Researcher: What is the target, and where does the binder sit?

Modeller: It is a NifU family protein from Actinomycetota, possibly just one domain. The modelled site combines helices with a loop, mixing hydrophobic and charged side chains. Every structure and outcome here comes from computational prediction of the interface, not from measurement.

Researcher: The target sequence is: MSGRRQPDIESVVSALHPFSSGLEADGYTLQVGLADGEGLCVEIVAGPEACEDCLIPKEMFTQMIVSTLDSKGLAFERVTLVYPNDRN

The starting binder, a nanobody, is: QVQLVESGGGLVQAGGSLRLSCAASGRSFSTLTMGWFRQAPGKEREFVAAISSKGGTTYYADSVKGRFTISRDNAKNTVYLQMNSLKPEDTAVYYCAAADNYRDYYYDDDGREYWGQGTQVTVSS

Predicted complex (target, then binder):
């Protein structure tokens, strides 16, 4: 009875496991954090052997993430996806 | 500019199979990430499957994993969605999507995506 209605971070990590598994095969790590308000931050971190051409473009991957979370009842008001080289 | 044309939709009984195709034209197909999304009446569009530009990594929604297979044929500029063991809840308009992995000088915004017009899949019980 905490009055909180937002999903916890462990539930989000579990729901996104299929995506984190695919990213690890390409040399990336998916990290999840709760942001101010009712937001979710998903960060993609490049490892030393990351395949740059394998990374799904940000807008499409954001839609994949949002759709997956919605299907599991883990919806957020805002989802922000952060890529390793967001300054191009 | 990329143009996408879906085909292969139709009416099928539960337990059946369909293969959707999406032919892409325009800029280099080999640099595009390809995906399938679907939208049932009254619902938000949902992710179905995606395949990286080189075809090495595939992603699936939990609801279709093990039943649907995405693949691509770069020689034909075509992406496929093989749908097996179809269920009535798979009924939707299926959209082909493409996203360019190329990063421009000002890529810090929405990026570029392309969408097909959709093909109807109806699964009867």
């Amino acid at each position: 009875m905490s009055g909180r209605r937002q999903p916890d971070i462990e539930s989000v990590v579990s729901a996104l496991h299929p995506f984190s598994s695919g990213l690890e095969a390409d040399g990336y790590t998916l990290q999840v954090g709760l942001a101010d308000g009712e937001g979710l931050c998903v960060e993609i971190v490049a490892g030393p052997e990351a395949c740059e051409d394998c990374l799904i473009p940000k807008e499409m991957f954001t839609q994949m993430i949002v759709s997956t979370l919605d299907s599991k009842g883990l919806a957020f008001e805002r989802v922000t996806l952060v890529y390793p080289n967001d300054r191009n | 500019q990329v143009q996408l044309v879906e085909s292969g939709g139709g009416l099928v009984q539960a337990g059946g199979s369909l293969r959707l195709s999406c032919a892409a034209s325009g800029r280099s197909f080999s640099t595009l990430t390809m995906g399938w999304f679907r939208q049932a009446p009254g619902k938000e569009r949902e992710f179905v499957a995606a395949i990286s530009s080189k075809g090495g990594t595939t992603y699936y929604a939990d609801s279709v994993k093990g039943r649907f297979t995405i693949s691509r044929d770069n020689a034909k500029n075509t992406v496929y969605l093989q749908m097996n063991s179809l269920k009535p809840e798979d009924t939707a308009v299926y959209y082909c999507a493409a996203a360019d992995n190329y990063r421009d000088y000002y890529y810090d915004d929405d990026g570029r995506e392309y969408w097909g017009q959709g093909t109807q899949v109806t699964v009867s019980s």

How do they meet?

Modeller: I number each chain sequentially, without an antibody scheme. The binder's Tyr59, in CDR2, lies against target Phe19, Gly22, Ile56 and Met64. Its Thr33 in CDR1 and Ala99 in CDR3 cover target Pro57 and Met60, and framework residues add further contacts.

Researcher: How does A98N/D100A/R103H/D104N fare against the starting design?

Modeller: It is predicted to fare far worse. Originally, binder Ala98, Asp100 and Arg103 only graze target Met60, Pro57 and Asn85, while Asp104 has no stable contact. The variant cannot be placed reliably. These residues may support CDR3's shape, but no single replacement can be blamed.

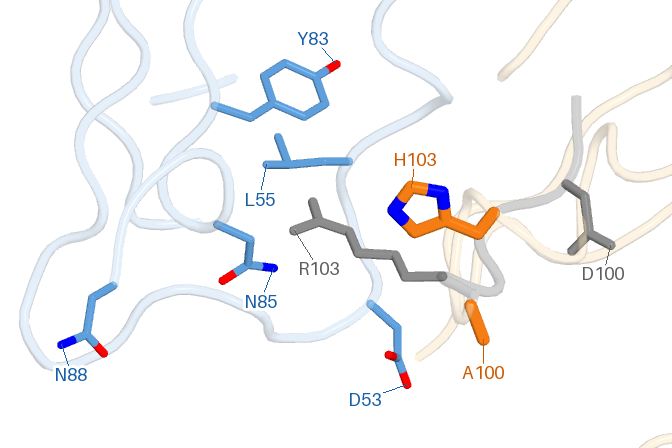
R103H and D100A near target Asp53, Tyr83 and Asn85, with old side chains gray, new ones orange and target residues blue. In every panel, a dashed line is a polar contact in that particular model; only those that persist from model to model count as bonds in the text.

Researcher: How is binding affected by Y59L?

Modeller: Very negatively, in the prediction. Tyrosine spans target Phe19, Gly22, Ile56 and Met64, whereas leucine yields no trustworthy pose. This hydrophobic patch probably needs the breadth of an aromatic ring.

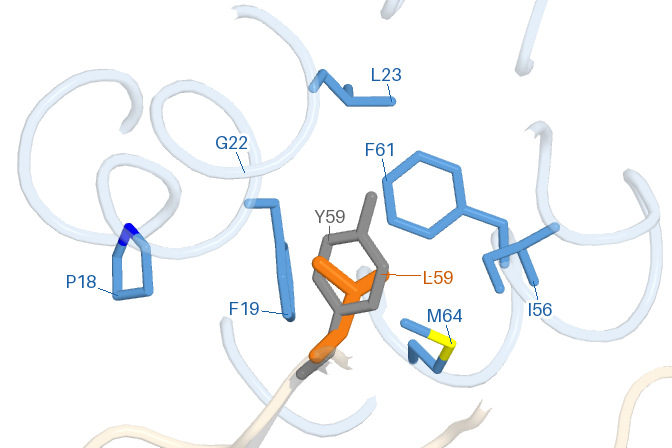
Y59L beside target Phe19, Gly22, Ile56 and Met64.

Researcher: Does T33S/Y59W/Y105N/E113I retain, exceed or fall short of the starting design's binding?

Modeller: It exceeds it in the prediction and becomes the current lead. In CDR3, Glu113 hydrogen-bonds to target Gln63 but sits near the similarly negative Glu59. Isoleucine gives up that bond, removes the likely repulsion and rests against Glu59, Met60 and Gln63. Binder Trp59 adds contacts with target Leu23 and Phe61, Ser33 keeps Pro57 but loses Ile56 and Met60, and position 105 stays unengaged. The credit cannot be divided among them here.

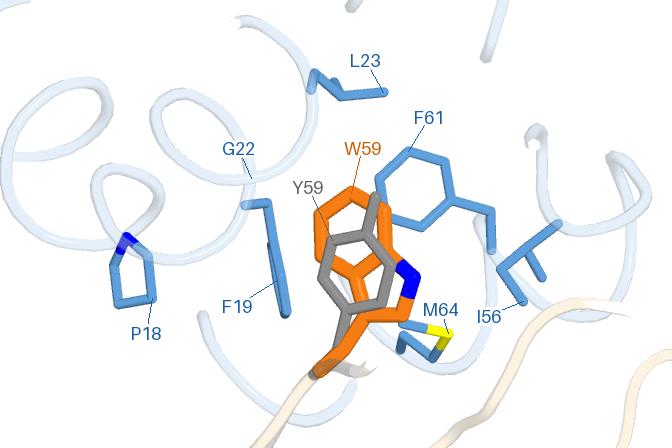
Y59W among target Phe19, Leu23, Ile56, Phe61 and Met64.

Researcher: Does A99V tend to improve or spoil binding?

Modeller: It tends to spoil predicted binding, so alanine stays. Both side chains touch target Pro57 and Met60, so the contacts don't explain the drop. Branched valine may be too bulky for the space.

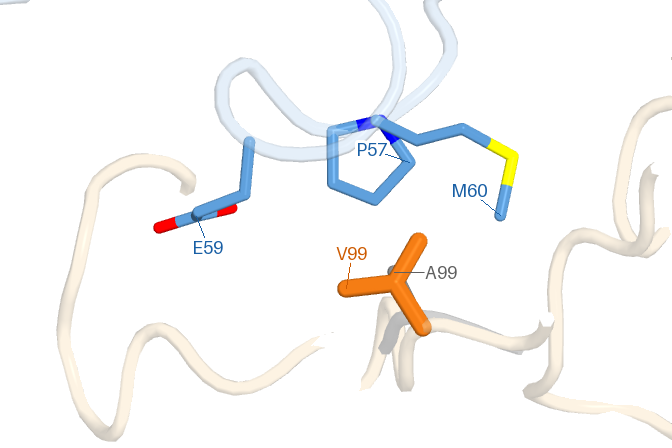
A99V next to target Pro57, Glu59 and Met60.

Researcher: Is the current lead improved by N105G?

Modeller: It appears so in the model, and the replacement is kept. Neither residue at this CDR3 position holds a target contact. However, binder Asp110 gains a salt bridge and a backbone hydrogen bond with target Lys58, and binder Ser33 reaches Ile56. Glycine's flexibility plausibly lets the loop settle differently.

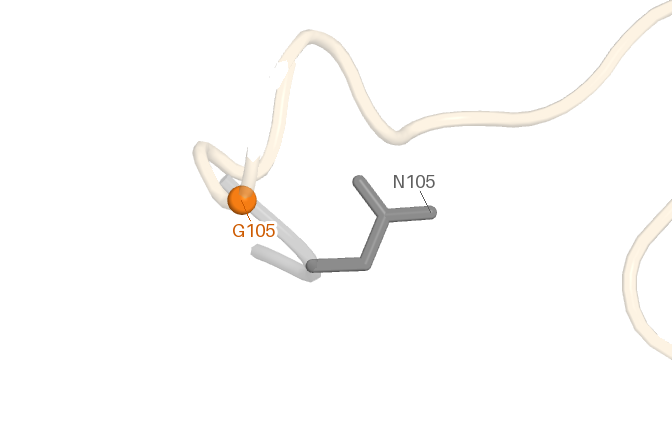
N105G, with the old binder laid onto the new pose and no target residue close enough to draw.

Researcher: Can I order S28T/W59Y/D104Y/G105F without worrying about losing binding?

Modeller: No, binding is expected to drop sharply. The nanobody adopts a different pose, where its residue 59 keeps target Ile56 and Met64 but loses Phe19, Gly22 and Leu23. The other positions, in CDR1 and CDR3, have no lasting contacts before or after. Any of the four replacements could contribute.

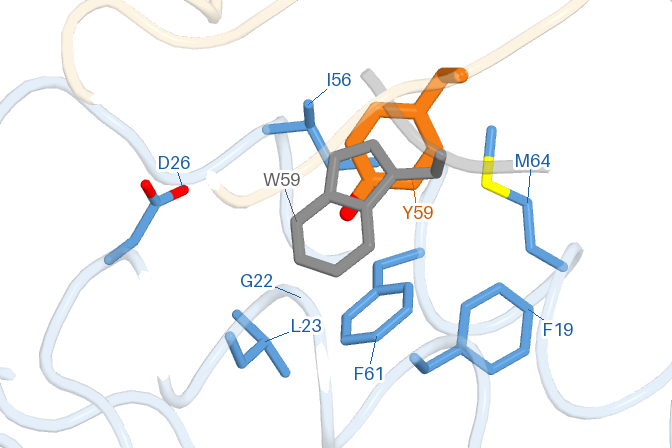
W59Y with target Phe19, Leu23, Asp26, Ile56 and Met64.

Researcher: How does D104Y alone fare against the current lead?

Modeller: It is predicted to fare worse. Tyrosine reaches target Tyr83, where aspartate had no steady partner, but binder Asp110 loses both links to Lys58 and binder Ser33 leaves Ile56. The new contact seems to come at the expense of existing ones.

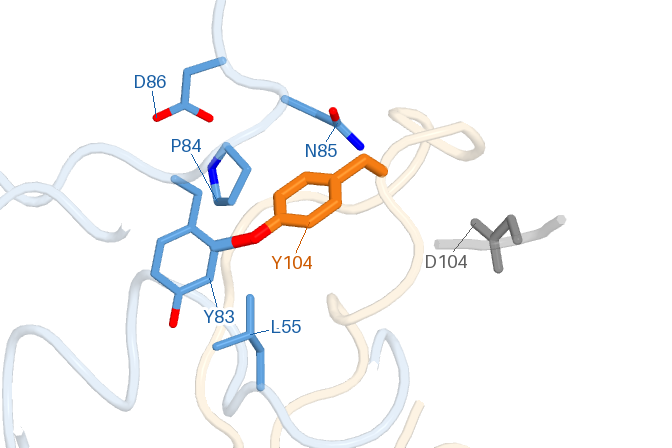
D104Y near target Leu55, Tyr83 and Asn85, with the old binder laid onto the new pose.

Researcher: What does T57F/D110G/R112K/I113L do to binding?

Modeller: It greatly weakens computed binding. In CDR2, Phe57 trades threonine's hydrogen bond to target Asp26 for packing against Asp26 and Cys54. In CDR3, Gly110 loses the links to target Lys58 and Glu59, Lys112 skims Glu59 as arginine did, and Leu113 loses Gln63. The missing polar bonds may matter, but their effect isn't isolated.

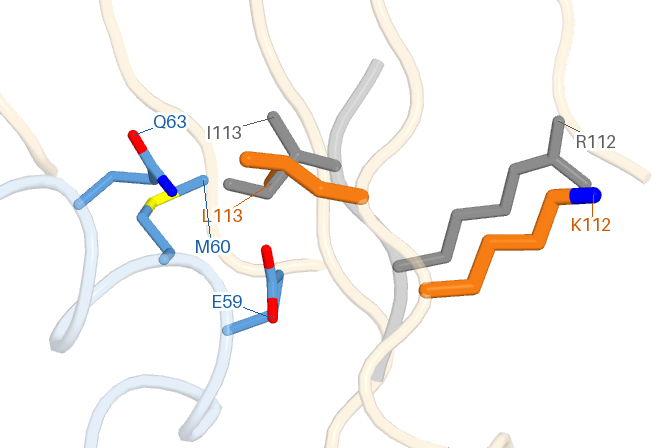
I113L and R112K beside target Glu59, Met60 and Gln63.

Researcher: Does S33R match, exceed or fall short of the current lead?

Modeller: It falls far short in the prediction. Serine sits against target Ile56, while arginine leaves no dependable pose. A long, charged side chain probably cannot fit so close to the target loop.

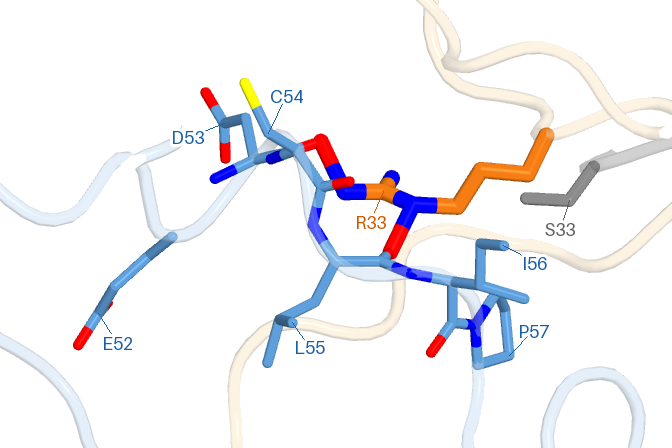
S33R by target Asp53, Cys54, Ile56 and Pro57.

Researcher: Would D109R tend to help or harm binding?

Modeller: It is predicted to harm it badly. Asp109, in CDR3, only brushes target Lys58. Arginine loses that contact, and neighbouring Asp110 loses its backbone bond to Lys58. Reversing the charge near a lysine may unsettle the loop, though these small contact changes hardly explain so large a drop.

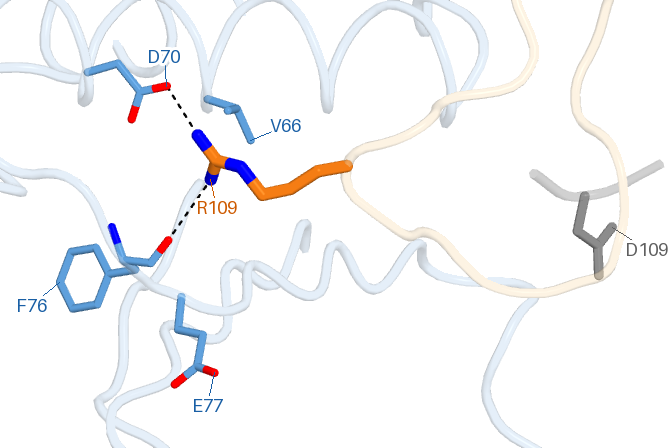
D109R with target Val66, Asp70, Phe76 and Glu77, the old binder laid onto the new pose.

Researcher: Is the binder improved by M34D?

Modeller: It appears not; modelled binding worsens greatly. Either residue at this CDR1 position makes only glancing contact with target Met60, yet the pose shifts and binder Asp110 loses its bonds to Lys58 and Glu59. This methionine usually points into a nanobody's core, where a charge could disturb the fold.

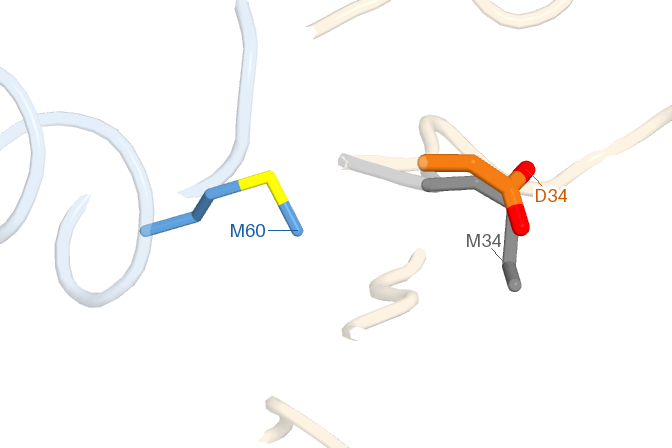
M34D near target Met60.

Researcher: Can I order W59Y by itself without risking binding?

Modeller: Yes, binding is predicted to improve, and this becomes the current lead. Both rings cover target Phe19, Gly22, Ile56 and Met64, but in this background tryptophan also touches Leu23, whereas tyrosine reaches Phe61. Tyrosine seems the better fit. That suggests tryptophan was a passenger in the earlier gain, and that W59Y alone did not cause the later four-replacement loss.

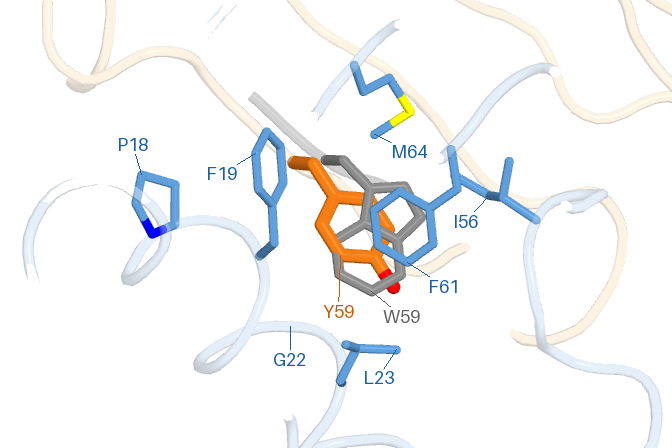
W59Y among target Phe19, Leu23, Ile56, Phe61 and Met64.

Researcher: How does D110R fare against this new lead?

Modeller: About equally in the prediction, so aspartate stays. Arginine loses the salt bridge to target Lys58 and the backbone bonds to Lys58 and Glu59, and its like-charged neighbour is now Lys58 instead of Glu59. Meanwhile, binder Asn101 hydrogen-bonds to the backbone of target Leu55, and binder Tyr102 and Tyr107 engage Asp53. Those gains may compensate.

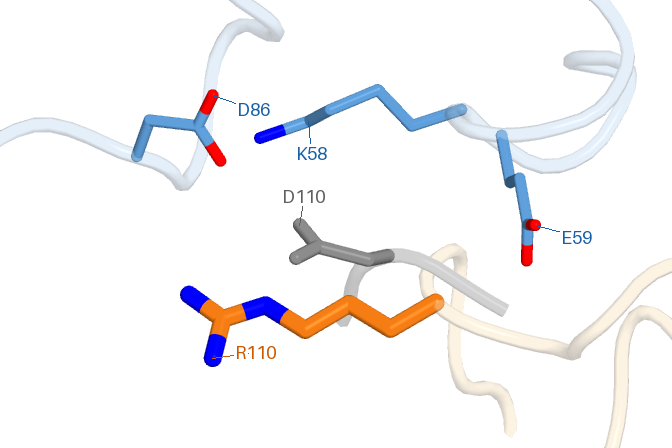
D110R near target Lys58, Glu59 and Asp86.

Researcher: How is binding affected by S33T/A99V/D110Y/I113F?

Modeller: Very negatively, as computed. Binder Thr33 adds target Pro57 and Met60, Val99 keeps alanine's partners, and Phe113 adds Glu59 and Gln63. Tyr110 hydrogen-bonds to target Lys58 and packs there, but lacks aspartate's salt bridge and backbone bonds. All four side chains grow, so crowding is plausible. A99V was unfavorable alone, though its share here is unknown.

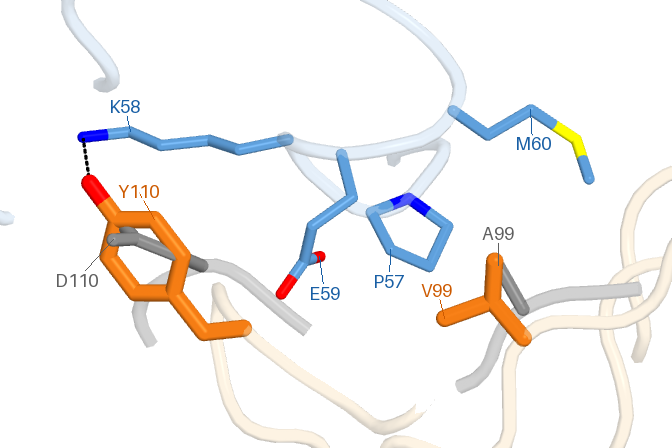
D110Y and A99V beside target Pro57, Lys58, Glu59 and Met60.

Researcher: Does I113L retain, exceed or fall short of the current lead's binding?

Modeller: It is predicted to retain it, and isoleucine stays. Leucine keeps target Met60 and adds Glu59, so either aliphatic side chain seems to suit. That makes I113L an unlikely sole cause of the loss with T57F/D110G/R112K/I113L.

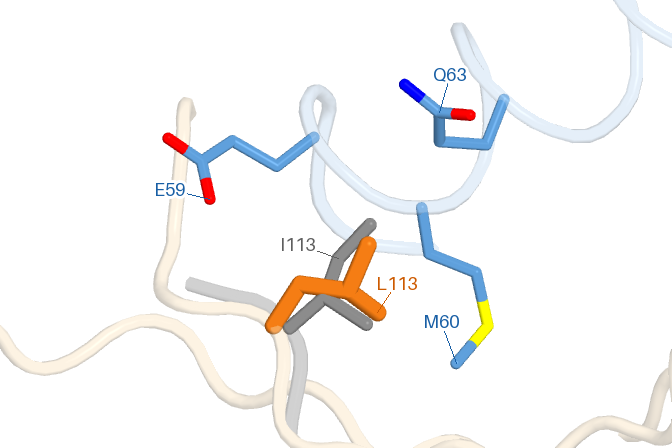
I113L against target Glu59, Met60 and Gln63.

Researcher: Does G55N tend to improve or spoil binding?

Modeller: It seems to do neither in the model, and is not kept. Glycine, in CDR2, just grazes target Cys54, while asparagine rests against it and hydrogen-bonds to Asp26. That bond may only repay the cost of displacing water.

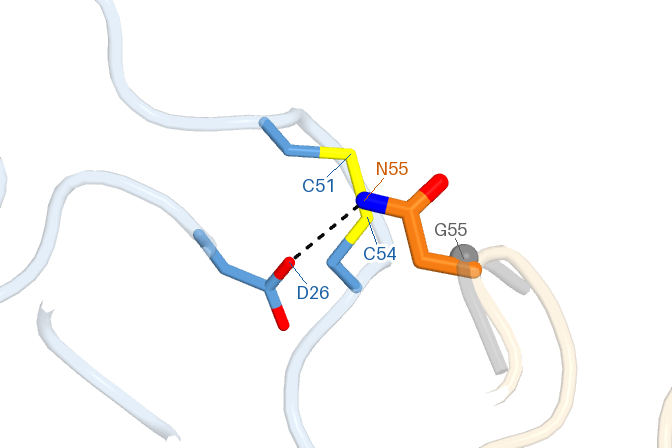
G55N near target Asp26, Cys51 and Cys54.

Researcher: Which design comes out best overall?

Modeller: The one carrying T33S/Y105G/E113I relative to the start, with Tyr59 restored. It is predicted to bind far better than the starting nanobody, and its interface is modelled with confidence.

Its sequence is: QVQLVESGGGLVQAGGSLRLSCAASGRSFSTLSMGWFRQAPGKEREFVAAISSKGGTTYYADSVKGRFTISRDNAKNTVYLQMNSLKPEDTAVYYCAAADNYRDGYYDDDGRIYWGQGTQVTVSS

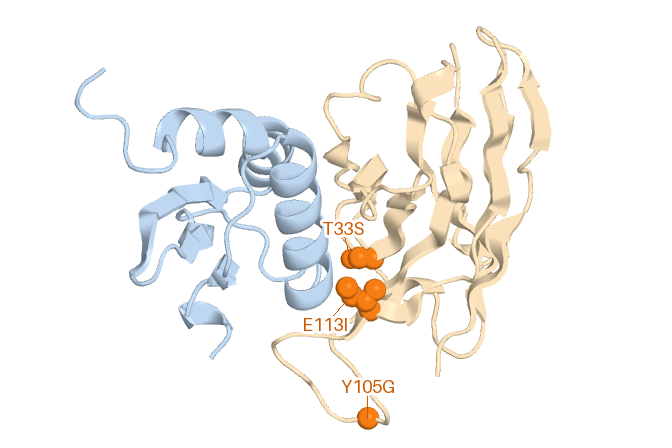
The final complex, with the target pale blue, the binder pale orange and side chains that differ from the start as orange spheres.

Researcher: What does this target want from a binder?

Modeller: The predictions favor a hydrophobic centre with polar contacts around it. Binder position 59 does best with tyrosine, covering target Phe19, Gly22, Ile56, Phe61 and Met64. Binder Phe37, Phe47 and Ala50 also meet Met64, and Asp62 pairs with target Lys72, though none of these was varied.

Small residues are favored at binder positions 33 and 99, and isoleucine or leucine at 113, beside target Met60. Glycine at 105 helps without a contact of its own. At the edges, binder Thr57 bonds to target Asp26, and binder Asp110 to Lys58 and Glu59, although arginine is tolerated at 110.

The predictions argue against leucine at 59, arginine at 33 or 109, valine at 99, aspartate at 34 and tyrosine at 104. They favor preserving the fit of the binder's loops over adding contacts with bulkier side chains.